# Editing a minibinder against an OmpA-like domain

The target is an OmpA-like domain-containing protein from Rhodospirillales.

Target sequence: MRRRTLFAAAPILLAAACTSAPPPLPPIAVFFTADSATLEPEALEVVAGAAQRAKATTGPVLVLGFAGPAGGVAYNVALSEARAQQVSDQLVRNGVARERIRIIPRGPVPFESIATESRRVEIRIDG

Starting binder: MYSEEEKLLLKEFRASLRQFEAYMQRLKEQGESDEEIESAEKAKEKFKKEWIDFFRERFKRRFLQ

Structure prediction before any mutation:
């Protein structure tokens, strides 16, 4: 049985005027277990897909490394850099020109962030 | 019929889901806390929602109001 909707107020009409723009692509994320910078087989598959998309473009390929919370910051930053470097090297092995790849540190994530979010590398391909 | 762009994006989505499942299995095998495993599950559900919302907006003609 169909449910009747409540009447919506005028503010929704302003949002409708911006519907012509396509949404941005979600970022490609690569995950690591604790204290590891090893690309597991499933992560290699994700990186290969990213490389395929990157080869269809000519712009920069951004590799964002995320670090864990404070209290070991130097270690966590070094680990995030190692992870980003592993992803970058794998992109090159998959045919992405090294000069297109830029590693961008994103610094420590806030304490209340999900722990999985602090153990990731993001790949962004803008075009 | 799916466009070539749509096929590529679906392939990327499926590969990312496989990565999440393998990652969560490794956390369990490594004896990570229940809190860590639940954190990974929440990240997976957030990821799925983001991609589903993206597909709905990008390919609107496939989802009738």
């Amino acid at each position: 049985m169909r449910r009747r909707t409540l009447f919506a107020a005028a503010p929704i009409l302003l949002a409708a005027a911006c519907t012509s723009a396509p949404p941005p692509l979600p970022p490609i994320a690569v995950f690591f277990t604790a204290d590891s910078a090893t690309l597991e087989p499933e992560a290699l598959e994700v990186v290969a897909g990213a490389a395929q998309r990157a080869k269809a473009t000519t712009g920069p390929v951004l590799v964002l490394g995320f670090a864990g919370p404070a209290g070991g910051v130097a270690y966590n930053v070094a680990l995030s850099e190692a992870r980003a470097q592993q992803v970058s090297d794998q992109l090159v092995r998959n045919g992405v020109a090294r000069e297109r790849i830029r590693i961008i540190p994103r610094g420590p994530v806030p304490f209340e962030s999900i722990a999985t979010e602090s153990r990731r590398v993001e790949i962004r391909i803008d075009g | 019929m799916y466009s070539e762009e749509e096929k590529l994006l679906l392939k990327e989505f499926r590969a990312s889901l496989r990565q999440f499942e393998a990652y969560m299995q490794r956390l369990k095998e490594q004896g990570e806390s229940d809190e860590e495993i639940e954190s990974a599950e929440k990240a997976k559900e957030k990821f799925k929602k983001e991609w589903i919302d993206f597909f709905r907006e990008r390919f609107k003609r496939r989802f009738l109001q």

Every structure and every effect on binding described here is a computed prediction, not a measurement.

## Mutant 1: Q19M and E32W

The template, meaning the best design so far, is initially the starting binder. Its Q19, in helix 1, hydrogen-bonds to the backbone of target A29 and F31 and packs against V30, F31, E42, A43 and V46. Loop residue E32 grazes target A34. Is this mutant's predicted binding stronger or weaker?

Result: Weaker. M19 keeps the packing but lacks the hydrogen bonds, W32 rests against target A34 and R119, and binder Y23 loses its hydrogen bond to target T116. The missing bonds may matter, but either edit could be responsible.

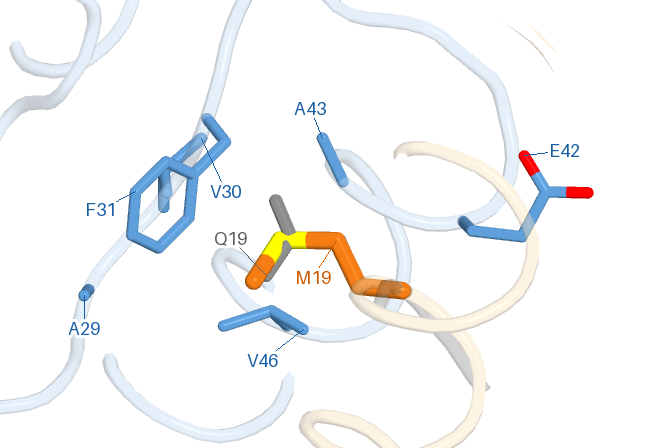
Q19M beside target A29, V30, F31, E42, A43 and V46, with the old side chain gray, the new one orange and target residues blue. The close-ups each come from a single predicted structure, whose polar contacts are dashed; the text follows the consensus of the predictions, so the two can differ.

## Mutant 2: L27P and A40F

L27 in helix 1 only brushes target R119, as A40 in helix 2 does T116. Do these edits cost any predicted binding?

Result: Yes, a great deal. F40 packs against target T116 and bonds to it through its own backbone, while binder Y23 loses T116. Proline may distort helix 1, or the new ring may crowd Y23.

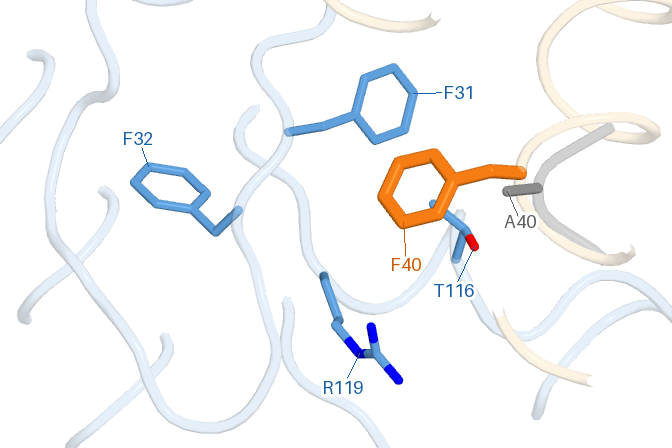
A40F with target F31, F32, T116 and R119.

## Mutant 3: A40H

This edit changes only A40, which sits at the edge of target T116. Is the mutant predicted to bind better, worse or the same as the template?

Result: About the same, so the template stays. H40 packs against target F31, but binder Y23 loses T116 and binder E36 loses its salt bridge to R119. Gains and losses may cancel.

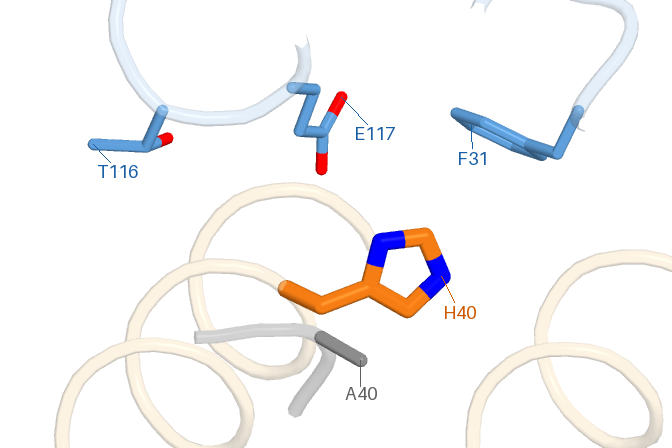
A40H with target F31, T116 and E117.

## Mutant 4: Y23S and E36W

Y23 in helix 1 lies against target F31, F32, T33 and T116, hydrogen-bonding to the last. E36 in helix 2 pairs with target R119. Stronger or weaker predicted binding?

Result: Much weaker, and the binder cannot be placed reliably. Serine probably cannot fill the space of the tyrosine ring, though W36 may share the blame.

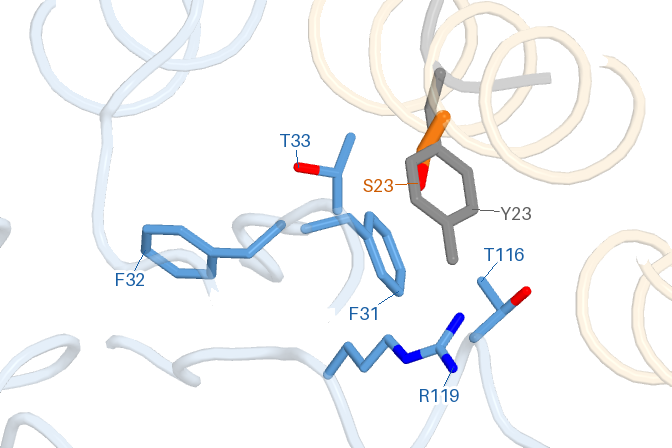
Y23S with target F31, F32, T33, T116 and R119.

## Mutant 5: R18P and F20L

In helix 1, R18 forms a salt bridge with target E45, and F20 leans on target F31. Is any predicted binding lost?

Result: Yes. L20 still meets target F31, but P18 only skims E42. Proline removes the charge pair and lacks the backbone NH a helix relies on, making it the likelier culprit.

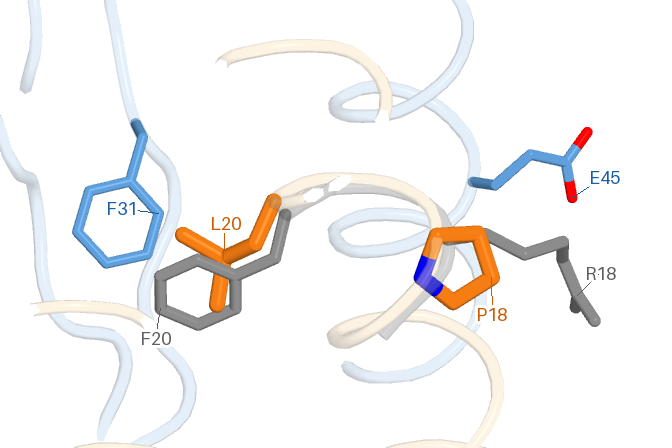
F20L and R18P with target F31 and E45.

## Mutant 6: R26D and A40Y

R26 in helix 1 forms salt bridges with target E40 and E42, while A40 lightly touches target T116. Is the prediction better, worse or the same?

Result: Far worse. Y40 gains hydrogen bonds to target F32, T116 and R119, but D26 has no stable contact. Putting a negative charge near two glutamates plausibly outweighs those gains.

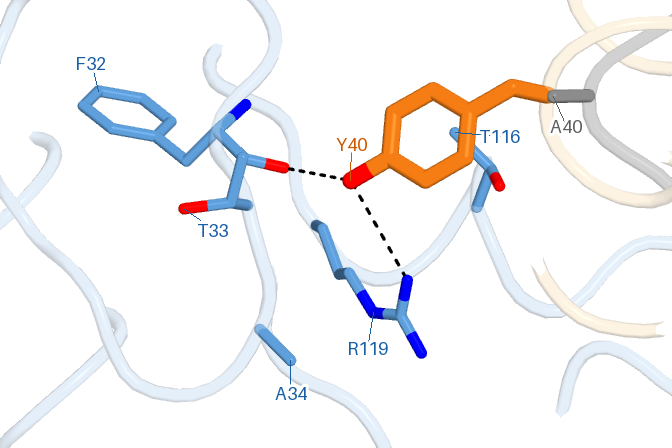
A40Y with target F32, T33, A34, T116 and R119.

## Mutant 7: R18Y and R26F

These binder arginines pair with target glutamates, R18 with E45 and R26 with E40 and E42. Should we expect stronger or weaker binding?

Result: Much weaker, with no trustworthy placement of the binder. Neutral rings cannot form salt bridges, which suggests that this acidic patch wants positive partners.

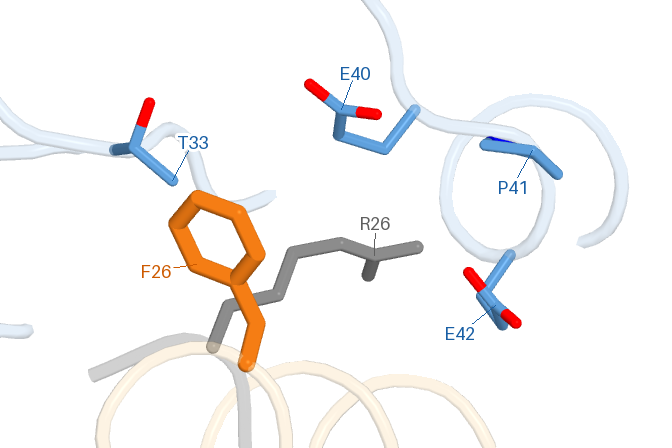
R26F with target T33, E40, P41 and E42.

## Mutant 8: Q19L and E32Y

Q19 bonds to the target backbone at A29 and F31 and nestles among V30, F31, E42, A43 and V46. Binder E32 scarcely reaches target A34. Is there a predicted cost?

Result: No, binding holds, and the template stays. L19 loses the hydrogen bonds but keeps all the packing except F31, while Y32 bonds to the backbone of target A34. Nonpolar packing or the new bond may make up for the loss.

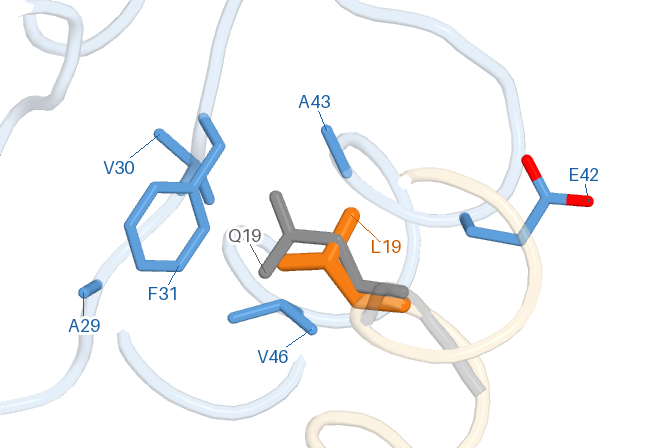
Q19L with target A29, V30, F31, E42, A43 and V46.

## Mutant 9: K60Y

K60 sits in a binder loop and has no lasting contact with the target. Better, worse or the same in the prediction?

Result: About the same, and the edit is not kept. Y60 finds no steady partner either, so this position probably lies outside the interface.

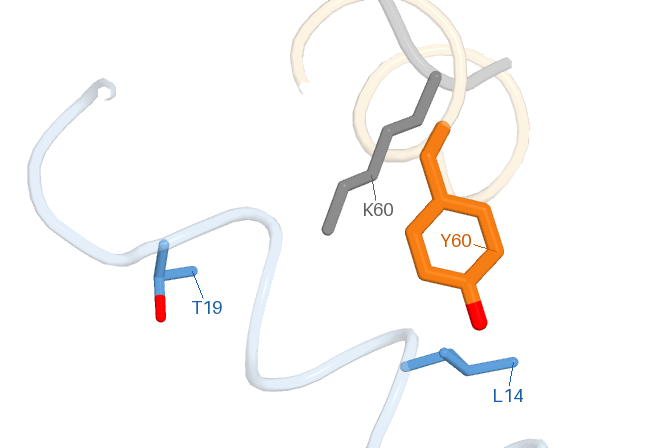
K60Y with target L14 and T19.

## Mutant 10: E36D and F54W

In helix 2, E36 pairs with target R119, and F54 lies along the target loop of P23, P24, L25 and P26. Is predicted binding stronger or weaker?

Result: Stronger, and both edits enter the template. W54 keeps the packing and adds a hydrogen bond to the backbone of target P23. D36 just grazes target A115, and binder E32 takes over R119. Tryptophan likely suits this loop because it offers both a broad ring and an NH donor, but the edits' contributions cannot be separated.

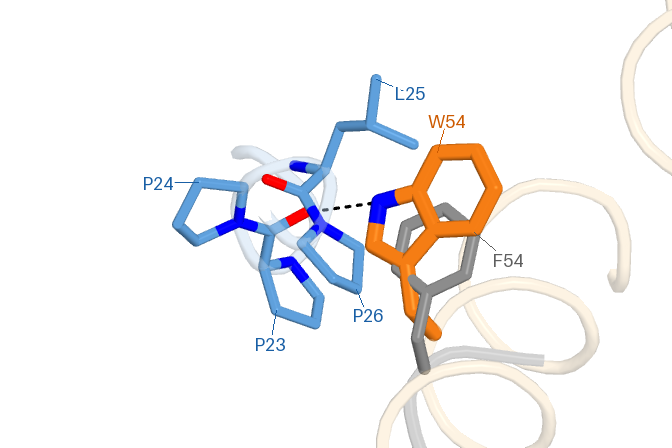
F54W with target P23, P24, L25 and P26.

## Mutant 11: L8M

L8 in helix 1 makes only glancing contact with target Q52. Does the edit cost predicted binding?

Result: No, it stays about level, and the template is unchanged. M8 rests against target R53, a peripheral contact that apparently adds little.

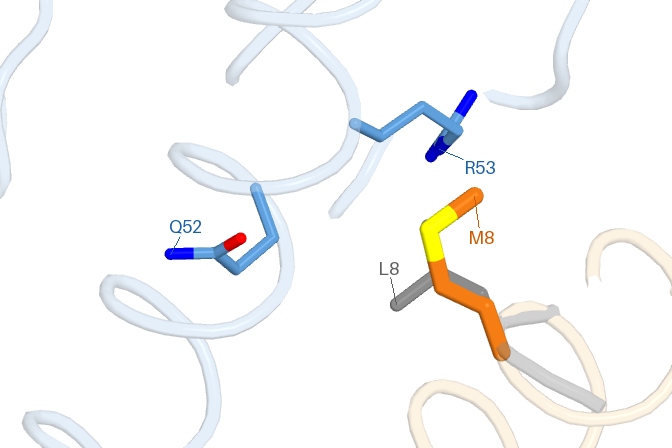
L8M with target Q52 and R53.

## Mutant 12: A43M

A43 in helix 2 hardly touches target T116. Is the mutant predicted to be better, worse or the same?

Result: About the same, so A43 stays. M43 reaches target F31, T116 and E117. There is room for it, but the added contacts bring no clear predicted benefit.

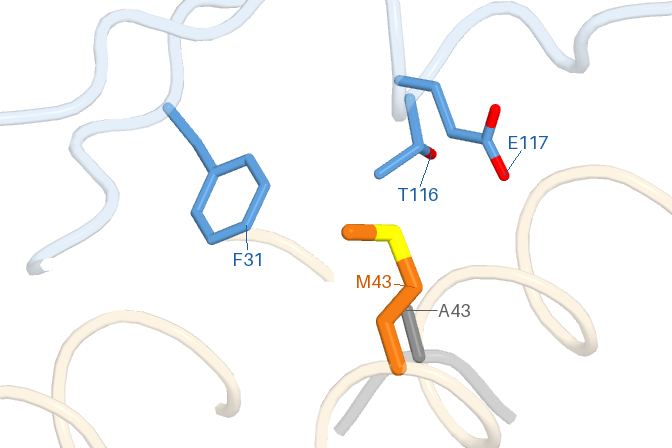
A43M with target F31, T116 and E117.

## Mutant 13: Q19N

Q19 bonds to the backbone of target A29 and F31 while packing against V30, F31, E42, A43 and V46. Asparagine has the same amide, one carbon closer in. Stronger or weaker predicted binding?

Result: Much weaker. N19 loses both bonds and packs only against target E42 and V46. It seems too short to bond as glutamine does, and too polar to pack as leucine does.

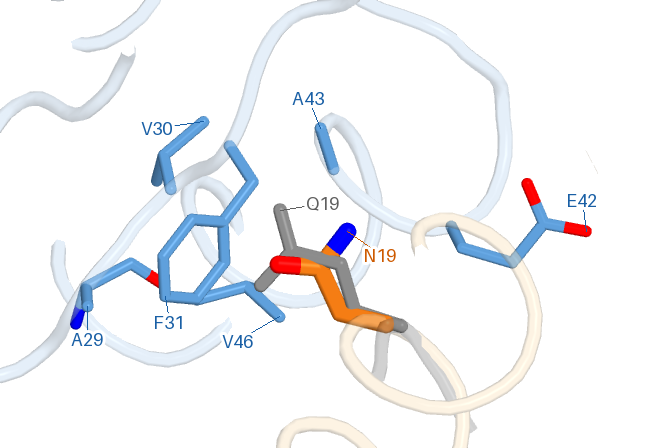
Q19N with target A29, V30, F31, E42, A43 and V46.

## Mutant 14: R18P

Binder R18, the partner of target E45, now changes alone. Is predicted binding lost?

Result: Yes, heavily. P18 merely brushes target E42, and binder E12, A15 and Q19 lose packing against target G49, E45 and V30, respectively. Losses spread along helix 1 suggest that proline disturbs its fit as well as removing the salt bridge.

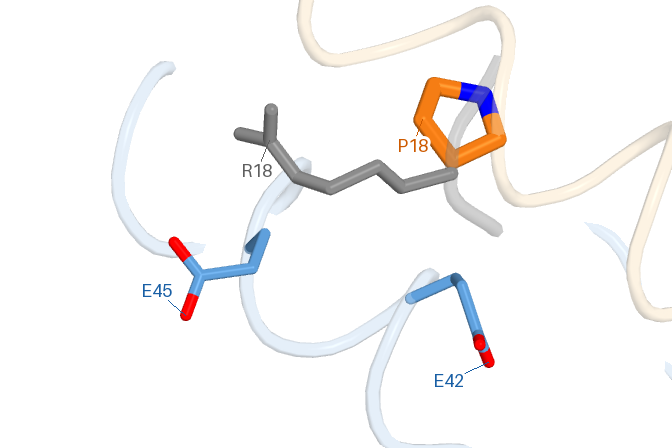
R18P with target E42 and E45.

## Mutant 15: E12L

E12 in helix 1 packs against target G49 and R53 and forms a salt bridge with R53. Better, worse or the same for predicted binding?

Result: Better, and L12 joins the template. It settles against target I28, G49 and A50, a nonpolar patch that probably suits leucine more than a carboxylate. Target R53 stays engaged, pairing with binder E5 and packing against binder L9.

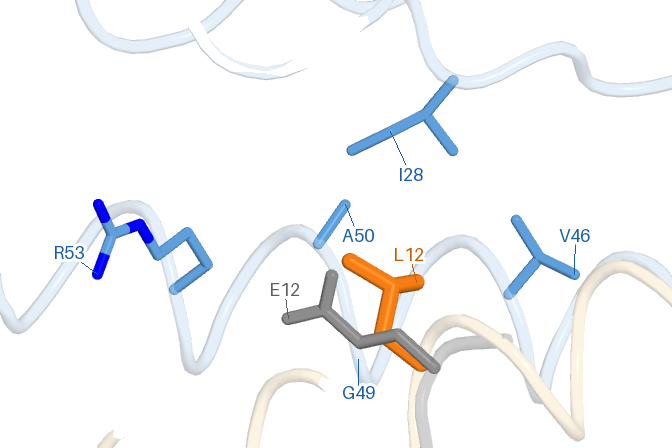
E12L with target I28, V46, G49, A50 and R53.

## Mutant 16: Q19N with L12 in place

In this template, Q19 still bonds to the backbone of target A29 and F31 and keeps its surrounding packing. Does asparagine give stronger or weaker predicted binding here?

Result: Much weaker. N19 retains the bond to target F31 but loses the one to A29, along with packing against V30 and F31. The shorter amide again seems unable to span the site.

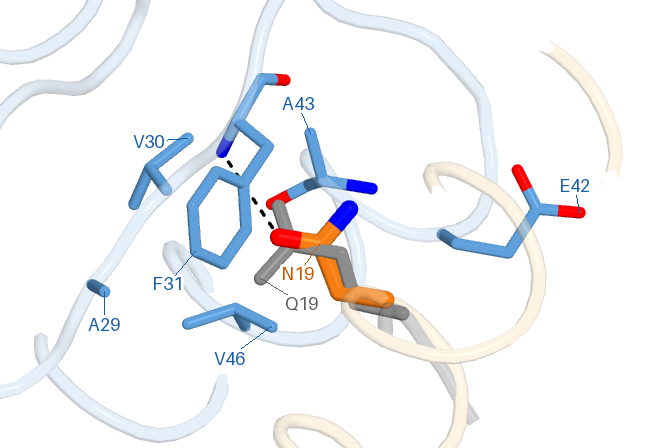
Q19N with target A29, V30, F31, E42, A43 and V46.

## Mutant 17: S16N and R26W

In helix 1, S16 skims target I28 and V46. R26 packs against target T33 and E40 and pairs with E40 and E42. Do the edits cost predicted binding?

Result: Yes. N16 meets target V46, while W26 leaves the glutamates for T33, A34 and R119. Every mutant lacking R26 has fared worse, which points to its salt bridges, although each carries a second edit.

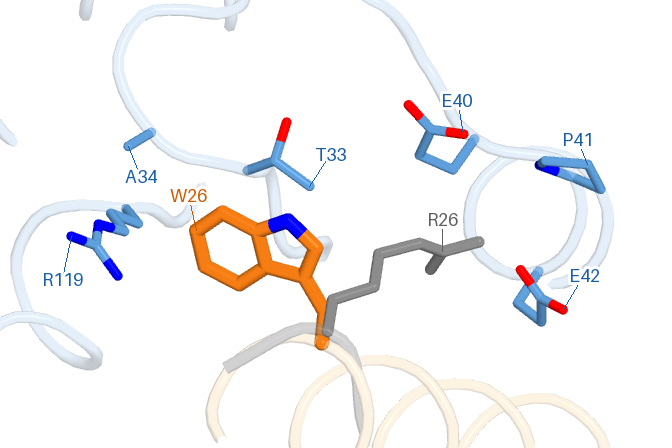
R26W with target T33, A34, E40, P41, E42 and R119.

## Mutant 18: L9F and A22V

In helix 1, L9 rests against target R53 and A22 against target E42. Is predicted binding better, worse or the same?

Result: Worse. F9 switches to target L25, V22 stays on E42, and binder Q19 loses contact with target A43. Either larger side chain might shift the helix slightly.

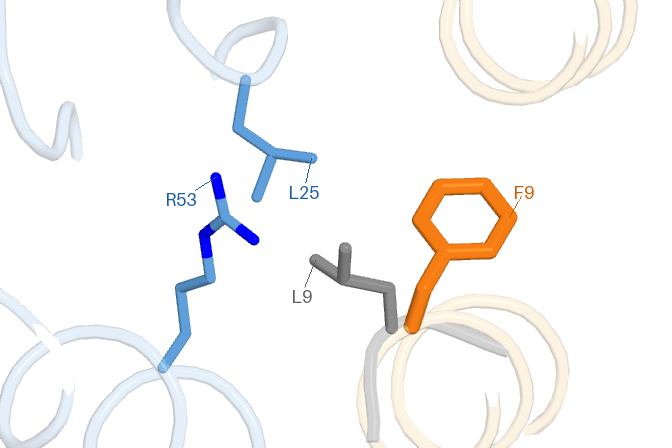
L9F with target L25 and R53.

## Mutant 19: S39K

S39 in helix 2 packs against target I114. Is the mutant's predicted binding stronger or weaker?

Result: Weaker. K39 still meets target I114, and binder W51 gains packing against target L25 and P26. The contacts do not explain the decline.

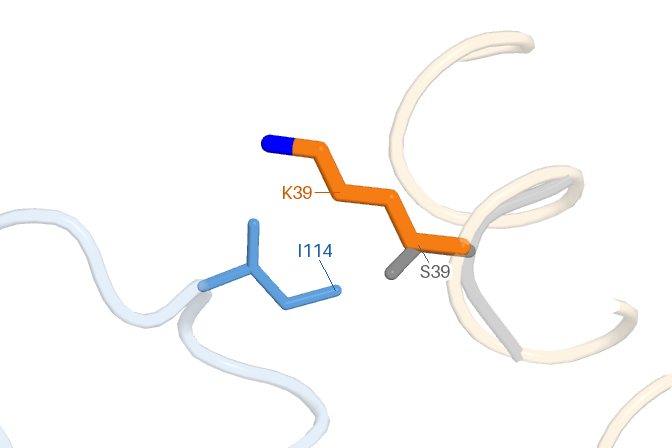
S39K with target I114, the old binder laid onto the new pose.

## The final design

Mutant 15 is the overall best, carrying E12L, E36D and F54W. It is predicted to bind far better than the starting binder, with a confidently modelled interface.

Final binder: MYSEEEKLLLKLFRASLRQFEAYMQRLKEQGESDEDIESAEKAKEKFKKEWIDWFRERFKRRFLQ

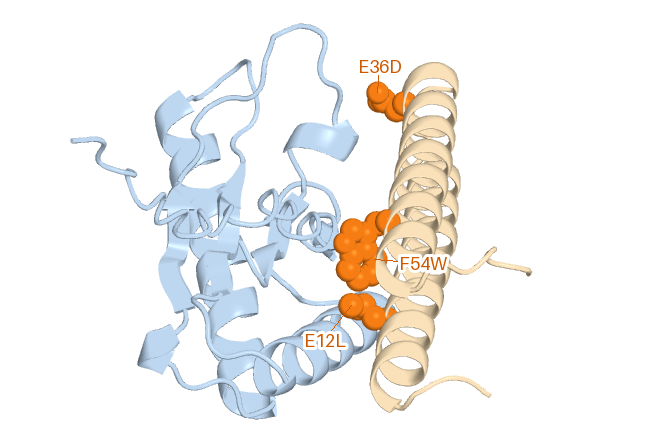
The final complex, with the target pale blue, the binder pale orange and side chains that differ from the start as orange spheres.

## What this target wants

The predictions favor an intact helix 1 carrying most of the interface. Binder position 12 suits leucine against target I28, G49 and A50. Position 19 suits glutamine, which reaches the backbone of target A29 and F31, though leucine is tolerated alongside Y32. The rings of binder F20 and Y23 cover target F31.

Charge pairs flank this core. The predictions favor arginines at binder 18 and 26 facing target E45, E40 and E42, while binder E5 and E32 meet target R53 and R119. In helix 2, they favor tryptophan at 54 along the target's proline-rich loop, a gain seen only together with D36.

Avoid proline in helix 1, asparagine at binder 19 and lysine at 39, and be wary of shrinking Y23 or removing either arginine. Changes at binder 8, 40, 43 and 60 bring no clear predicted gain, even when they add contacts.